A phenylalanine on one of the target's strands sat in a site that mixed hydrophobic side chains with acidic and polar ones. The target was a DUF2147 domain-containing protein from Flavobacteriaceae, and the binder was a 113-residue nanobody. All structures and effects on binding were computed, not measured.

Target sequence: MNKIYVLFTLIIMSNLSLAQDEKLVGTWVGNDKEGILIKFIFDDEGYVTMVSDGVEFGGKKFDVNGISASMKYKTDQSVNPHKVNYLLKDLSGEYPTTTMGGVYQYINDNSIKFRINPNLGESYDRFVDEVDEDTFILKKE

Starting nanobody: QVQLQESGGGLVQPGGSLRLSCAASGTTRRLSYAGWYRQAPGKERELVASINGRFARIYAESVEGRFTISRDNVKNTLYLQMNSLKPEDTAMYYCRDLLSDSWGQGTQVTVSS

Structure prediction before any mutation:
């Protein structure tokens, strides 16, 4: 009797920790430190597209140096600041899935701060005191 | 039409360093989506490193931790800093603009004692 209750509790807690952040879904727009227009687009199927100066990187299918790829996102809202990981998958299967990622924080309902490590295989786990070149402050469209 | 000119290649001893440059002309557009490729004798041309806007820097596994890709937007120039060079890095190195699919003529890097 007691063992069954413990098992159900663990399963429920495990599933809740894997839930995506539904508030992230949509388009977030701003500029980088050089004044380049930046968009982060999170869809409701778990794909993410990053746009710099009108050129896309990500989504369900895109080209990365001749390799057909997809990019999904996974959030972890159980930590502060919240974590986001981008999973870059080679659709041919030749290369293993690579991650990159960082942290995000809502400034308010329509504004968000991201800090994303651009080096594949690396992630940030905190913000820095001064806004650096990998930090983006974006507003929801 | 985008034109790309590589420079900075040469002969270097194992463990040495080189910095390759790729100057873009014929455009005012930034080289924000660009990369370095190499071709050794008898081998296929392979990706060395690419920069994809401000979002992703991608490196071949064989050069990770030793090479760094960067750009200077004022000079519209792409760089490849190559440290801890090995004989296996010997190749012709090419710059590529990913948006126009334009290639430079290449610069030779030879790592030999």
């Amino acid at each position: 009797m007691n063992k069954i209750y413990v098992l159900f509790t663990l399963i429920i807690m495990s599933n809740l920790s894997l839930a995506q952040d539904e508030k992230l879904v949509g388009t977030w727009v701003g500029n980088d430190k050089e004044g380049i227009l930046i968009k982060f687009i999170f869809d409701d199927e778990g794909y993410v597209t990053m746009v710099s100066d009108g050129v896309e990187f990500g989504g369900k299918k895109f080209d990365v140096n001749g390799i057909s790829a997809s990019m999904k996102y996974k959030t972890d809202q159980s930590v502060n600041p919240h974590k986001v990981n981008y999973l870059l998958k080679d659709l041919s299967g030749e290369y293993p899935t690579t991650t990159m990622g960082g942290v995000y924080q809502y400034i308010n309902d329509n504004s968000i701060k991201f800090r994303i490590n651009p080096n594949l295989g690396e992630s940030y786990d905190r913000f820095v005191d001064e806004v650096d070149e990998d930090t983006f402050i974006l507003k929801k469209e | 039409q985008v034109q790309l000119q590589e420079s900075g290649g040469g002969l270097v001893q194992p463990g040495g360093s080189l910095r390759l440059s790729c100057a873009a002309s014929g455009t005012t557009r930034r080289l924000s989506y660009a990369g370095w490729y190499r071709q050794a004798p008898g081998k296929e041309r392979e990706l060395v490193a690419s920069i994809n806007g401000r979002f992703a820097r991608i490196y071949a596994e064989s050069v990770e931790g030793r090479f760094t890709i960067s750009r200077d937007n004022v000079k519209n120039t792409l760089y490849l800093q190559m440290n801890s060079l090995k004989p296996e890095d010997t190749a012709m190195y090419y710059c590529r603009d990913l948006l126009s699919d334009s290639w430079g003529q290449g610069t030779q890097v030879t790592v030999s004692s």

Residues were numbered sequentially along each chain, not by an antibody scheme. Each mutant was built on the best design so far, called the reference, and compared with it.

## Mutant 1: F55L+I58V+Y59R

All three swaps fell in CDR2. Binder Phe55 lay against target Ile38, Phe40, Met50, Val51, Ser52 and Phe136, while Ile58 rested on target Leu120 and Tyr59 grazed target Asn119. When modeled, the combination appeared to impair binding severely. No reliable pose emerged, and no single swap could be blamed.

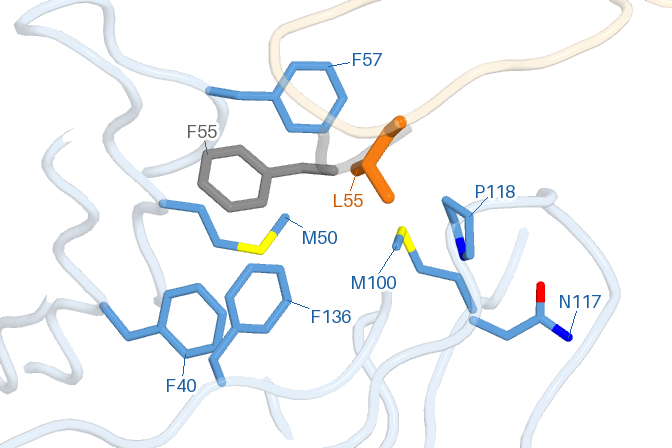
F55L laid onto the reference pose near target Phe40, Met50 and Phe136, with the old side chain gray, the new one orange and target residues blue. Each close-up shows one of several predicted models, with close polar atoms joined by dashes; some don't hold up in repeat predictions, and the text doesn't count them.

## Mutant 2: I58P

Proline replaced binder Ile58, the partner of target Leu120. Predicted affinity fell far below the reference, and the complex could not be placed with confidence. Proline restricts the backbone and lacks an amide hydrogen, so it may have distorted the stretch where binder Arg57 hydrogen-bonded to the backbone of target Pro118.

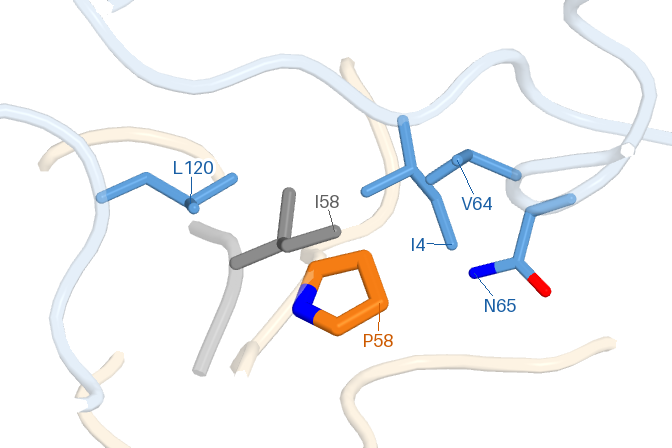
I58P near target Val64, Asn65 and Leu120.

## Mutant 3: Y33F+S50T+F55Y

Binder Tyr33 in CDR1 hydrogen-bonded to the backbone of target Val55, Ser50 bonded to target Asn65, and Phe55 occupied the hydrophobic patch around target Met50. Under these swaps, the interface was predicted to become much weaker. Each looked conservative, but without a dependable pose their effects could not be traced.

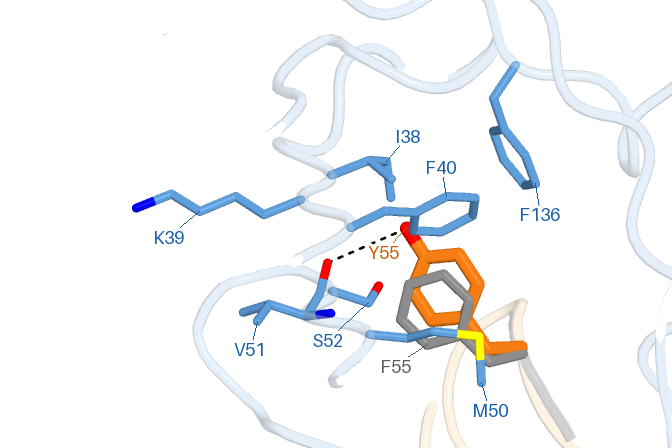
F55Y among target Ile38, Phe40, Met50 and Phe136.

## Mutant 4: G53A

Binder Gly53 in CDR2 had no lasting contact with the target. The G53A variant showed improved predicted binding and became the reference.

The new methyl group met target Val55, which binder Tyr33 stopped leaning on, and binder Arg54 settled against target Ile38 and Ser52. Alanine probably helped by adding a small nonpolar contact, and perhaps by making the loop less flexible.

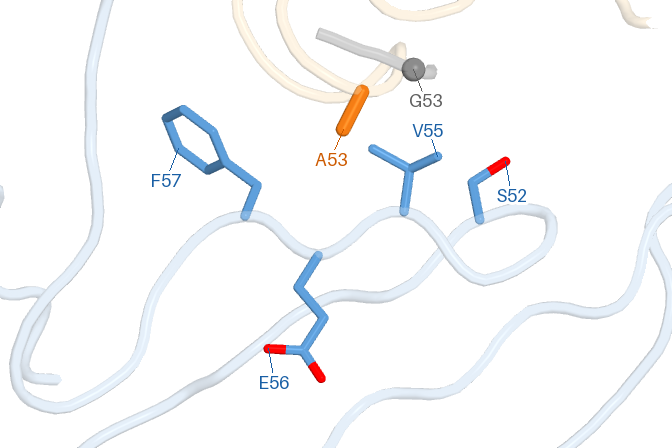
G53A beside target Ser52, Val55 and Phe57.

## Mutant 5: S50K

Lysine replaced binder Ser50, the CDR2 residue hydrogen-bonded to target Asn65. In the model, this appeared to impair binding greatly, leaving no trustworthy pose. A long, charged side chain probably could not fit where a small hydroxyl had met the asparagine.

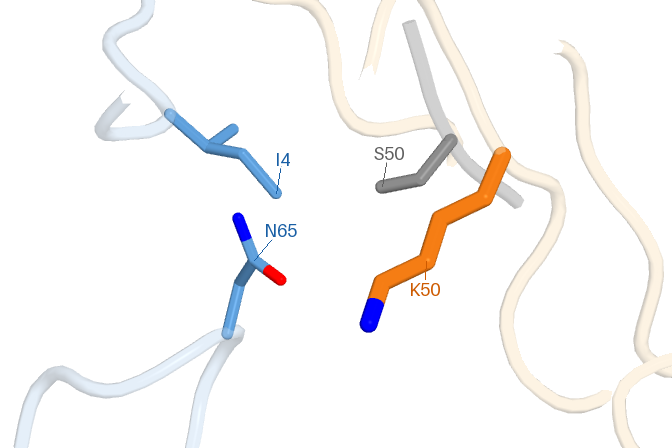
S50K with target Ile4 and Asn65.

## Mutant 6: R30L

Binder Arg30 in CDR1 formed a salt bridge with target Glu34 and lay against target Ile36. With leucine there, predicted affinity roughly matched the reference, and the swap was not kept. Leu30 only brushed target Ile36, which suggested that the salt bridge had added little, as is common for solvent-exposed charge pairs.

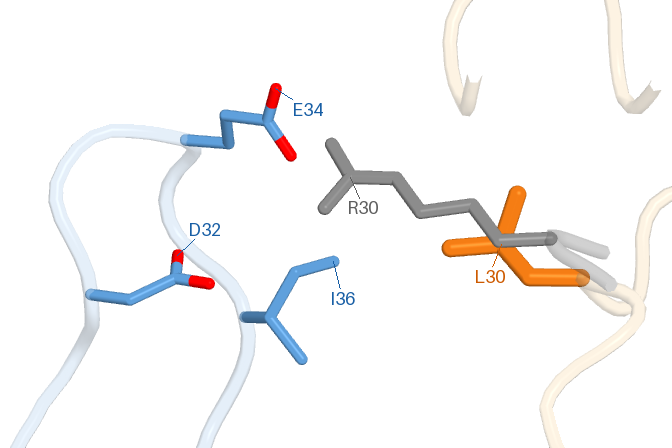
R30L near target Asp32, Glu34 and Ile36.

## Mutant 7: F55R

Arginine replaced binder Phe55, whose partners in the hydrophobic patch now included target Phe57. Under this swap, the computed interface became far weaker and had no settled pose. Arginine likely lost the ring's close fit while forcing a charge among nonpolar side chains.

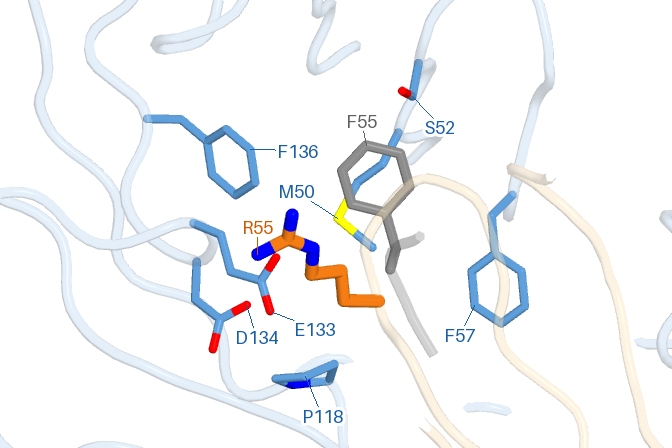
F55R laid onto the reference pose near target Met50, Phe57 and Phe136.

## Mutant 8: F55A+Y59R

These swaps removed the ring of binder Phe55 from the same patch and replaced Tyr59, which skimmed target Asn119. The variant showed sharply reduced predicted binding, with no credible pose. Alanine probably left the patch uncovered, although a contribution from Y59R could not be excluded.

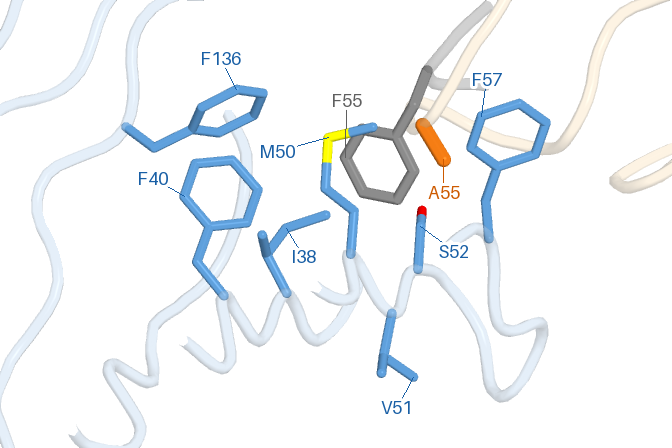
F55A among target Ile38, Met50, Phe57 and Phe136.

## Mutant 9: A53R+A56W+I58M

Binder Ala53, Ala56 and Ile58 rested on target Val55, Phe57 and Leu120, respectively. Modeled together, the swaps appeared to damage binding badly, and the pose became uncertain. Crowding from large side chains in place of both alanines was plausible, though neither swap was tried alone.

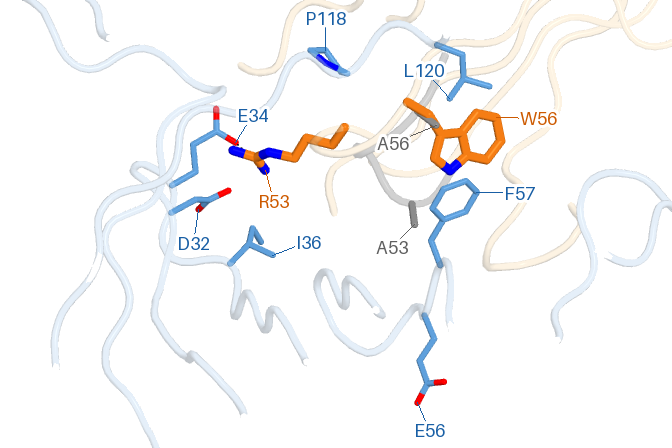
A56W and A53R with target Ile36, Phe57, Pro118 and Leu120.

## Mutant 10: S32F+F55Y+I58V

Binder Ser32 in CDR1 lightly touched target Val55, Phe55 covered the hydrophobic patch, and Ile58 met target Leu120. Predicted affinity dropped far below the reference, without a reliable pose. F55Y had also been in mutant 3, consistent with the patch tolerating a hydroxyl poorly, but other swaps accompanied it both times.

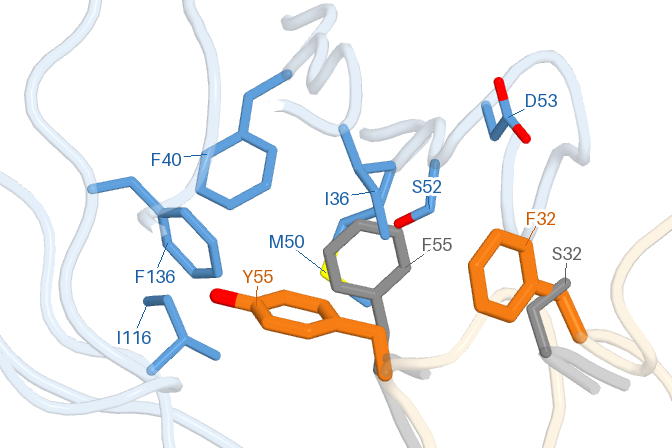
F55Y and S32F near target Phe40, Met50, Asp53 and Phe136.

## Mutant 11: Y33A

In this reference, binder Tyr33 made only glancing contact with target Asp63, Val64 and Asn65. Under Y33A, the predicted interface became neither clearly stronger nor weaker, and the reference stood. Alanine held no steady contact, so the ring seemed dispensable here.

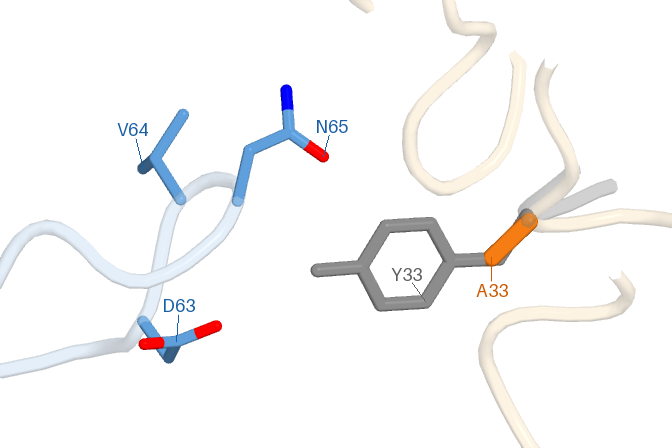
Y33A near target Asp63, Val64 and Asn65.

## Mutant 12: Y59H+L98I

Binder Tyr59 grazed target Asn119, and Leu98 in CDR3 grazed target Asn65. The variant showed essentially unchanged predicted binding and was set aside. His59 had no persistent contact and Ile98 kept the faint one, as might be expected at the rim of an interface.

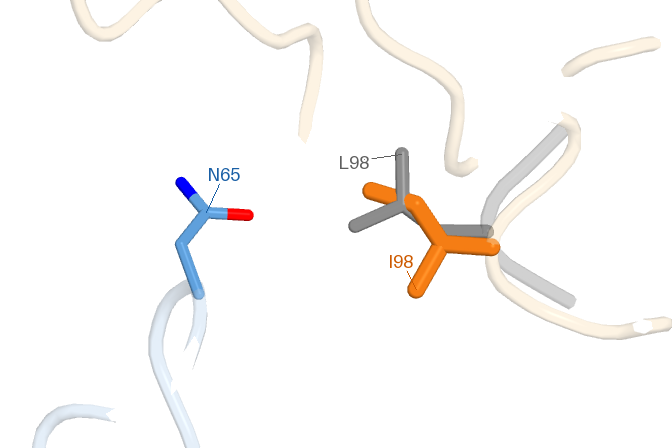
L98I beside target Asn65.

## Mutant 13: R57T+L98I

Binder Arg57 lay against target Pro118, shared a backbone hydrogen bond with it, and formed a salt bridge with target Glu133. Binder Leu98 just reached target Asn65. The modeled pair appeared to impair binding severely and gave no dependable pose.

Since L98I had been tolerated in mutant 12, R57T was the likelier cause. Threonine, short and branched near the backbone, may have disturbed the fit against target Pro118 as well as removing the charge.

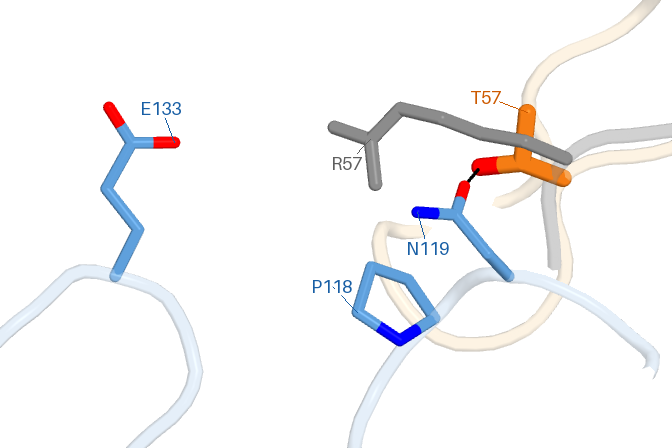
R57T with target Pro118, Asn119 and Glu133.

## Mutant 14: N52Y+L99R

Binder Asn52 in CDR2 touched target Phe57 and hydrogen-bonded to target Asn65, while Leu99 in CDR3 rested on target Val55. Predicted affinity increased relative to the reference, and both swaps were carried forward with G53A.

Tyr52 lay across target Val55 and Phe57 and bonded to both the backbone and side chain of target Asn65. Arg99 bonded to the backbone of target Asp53 and contacted target Gly54. Elsewhere, binder Arg30 took over from Arg54 in a salt bridge with target Asp32, binder Ser32 met target Asp53, and Arg54 left target Ile38 and Ser52. Tyrosine seemed suited to a nonpolar surface with a polar edge, but the gain could have come from either swap.

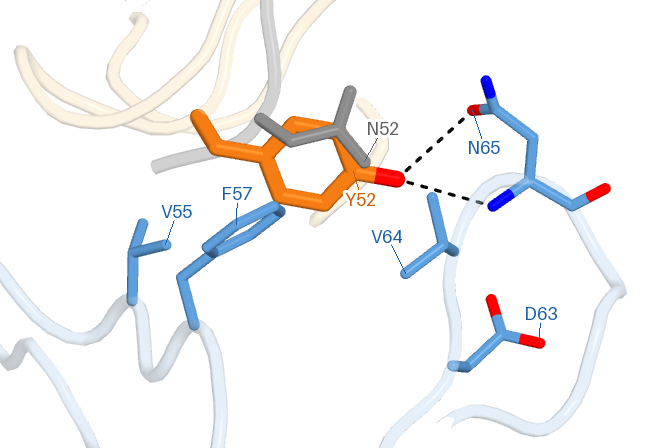
N52Y among target Val55, Phe57, Val64 and Asn65.

## Mutant 15: S50N+A56L+R99D

Binder Ser50 bonded to target Asn65, Ala56 touched target Phe57, and Arg99 held the target loop at Asp53 and Gly54. Under these swaps, the interface was predicted to become weaker.

Asn50 kept the hydrogen bond, and Leu56 added contacts with target Met100 and Leu120. However, Asp99 let go of the loop, and binder Arg30 lost its salt bridges. A negative charge near target Asp53 may have cost more than the extra packing returned.

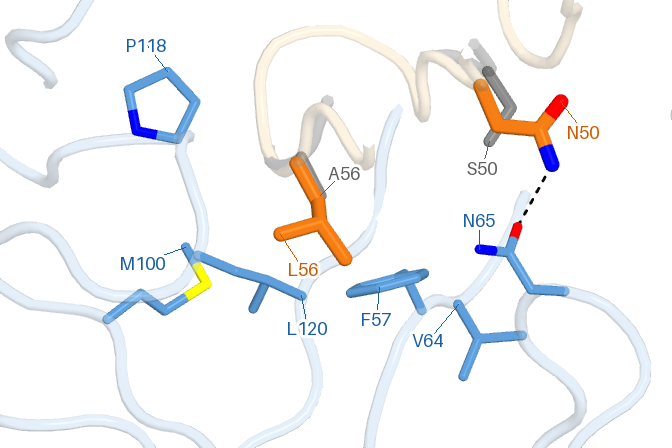
A56L and S50N near target Phe57, Asn65, Met100 and Leu120.

## Mutant 16: S32Y+R57E+I58Y

Binder Ser32 touched target Asp53, Arg57 engaged target Pro118 and Glu133, and Ile58 sat on target Leu120. The variant showed greatly reduced predicted binding.

Tyr32 reached target Asp53 and Val55. Glu57 made backbone bonds to target Pro118 and Leu120 but lost the salt bridge, while Tyr58 left target Leu120 and merely brushed target Asn65. Binder Arg30 also lost its salt bridges. Repulsion from target Glu133 and the missing aliphatic contact were both plausible causes.

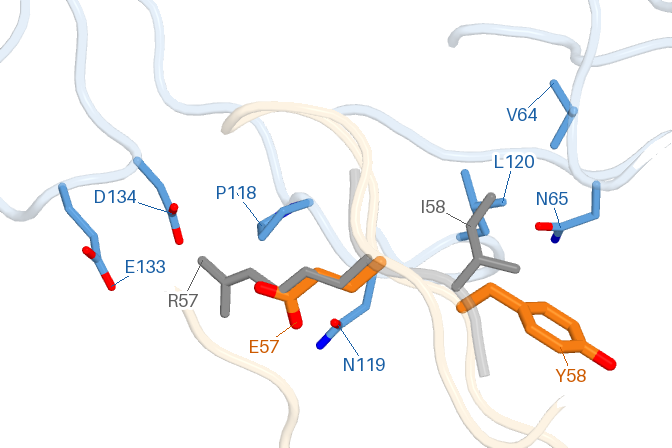
R57E and I58Y with target Asn65, Pro118, Leu120 and Glu133.

## Mutant 17: Y33A+R54S+L98F

Binder Tyr33 skimmed target Val55 and Asp63, and Leu98 had no stable contact. Binder Arg54 in CDR2 lay against target Glu133 and Phe136 and bonded to the backbone of the former. Modeled together, the swaps appeared to enhance binding, and this mutant became the reference.

The new side chains hardly touched the target, so their own contacts did not explain the gain. Binder Tyr52 reached target Val64 and Arg57 added a backbone bond to target Leu120, while Ala53 left target Val55 and Arg30 lost its bridges to target Asp32 and Glu34. Removing bulk may have let CDR2 seat better.

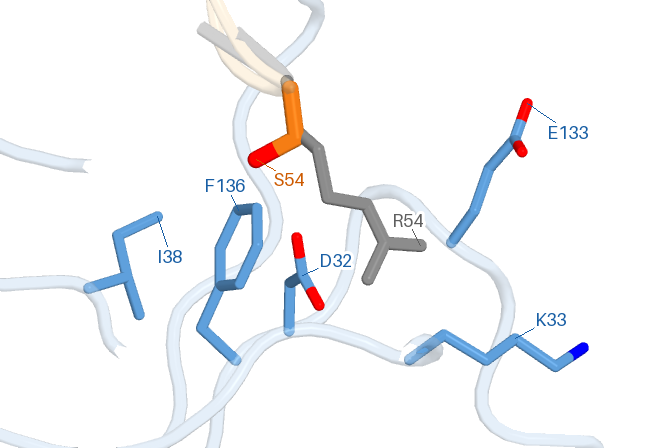
R54S near target Asp32, Ile38, Glu133 and Phe136.

## Mutant 18: Y52V+Y59G

Binder Tyr52 spanned target Val55, Phe57 and Val64 and bonded to target Asn65, while Tyr59 only grazed target Asn119. Predicted affinity fell far below the reference.

Val52 kept only target Phe57, and Gly59 scarcely reached target Asn65. Binder Arg30 and Ser32 lost their bonds to target Asp53, although Arg99 gained a salt bridge to it. Losing the ring and hydroxyl of Tyr52 was the likeliest cause, but glycine may also have loosened the backbone.

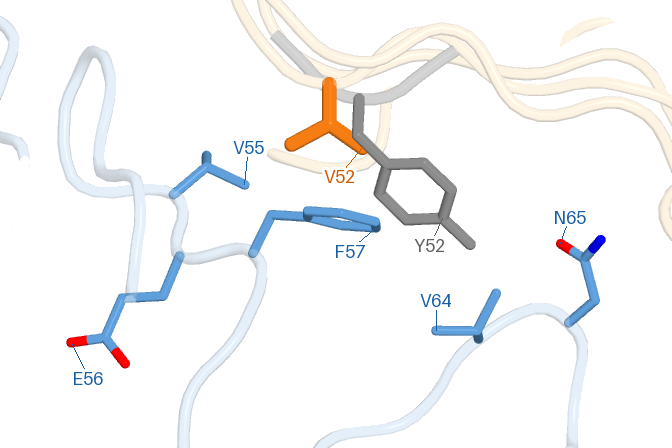
Y52V among target Val55, Phe57, Val64 and Asn65.

## What the predictions favored

The best design was mutant 17, carrying Y33A+N52Y+G53A+R54S+L98F+L99R. Its predicted binding was far better than that of the starting nanobody, and its interface was modeled with confidence.

Final nanobody: QVQLQESGGGLVQPGGSLRLSCAASGTTRRLSAAGWYRQAPGKERELVASIYASFARIYAESVEGRFTISRDNVKNTLYLQMNSLKPEDTAMYYCRDFRSDSWGQGTQVTVSS

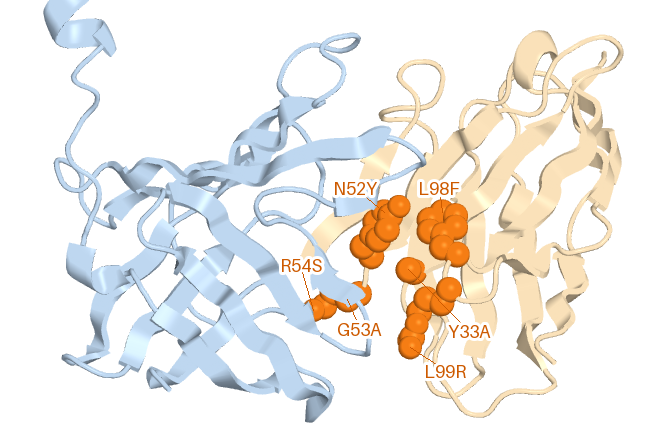
The final complex, with the target pale blue, the binder pale orange and side chains that differ from the start as orange spheres.

The predictions favored an interface carried by CDR2. Binder position 55 called for phenylalanine against target Ile38, Met50, Val51 and Phe57. Tyrosine suited binder position 52, covering target Val55, Phe57 and Val64 while bonding to target Asn65. Around them, the best design kept a small hydroxyl at 50, alanines at 53 and 56, arginine at 57 along the backbone of target Pro118 and Leu120, and isoleucine at 58. Binder Arg30, Ser32 and Arg99 offered polar partners to target Asp53, while binder positions 33 and 98 tolerated change.

The predictions argued most directly against arginine at binder position 55, lysine at 50 and proline at 58. With less certainty, because the swaps came in groups, they also disfavored other replacements of binder Phe55, Arg57 or Ile58, shrinking Tyr52, enlarging Ala53 or Ala56, and placing acidic side chains at 57 or 99, near the target's own negative charges.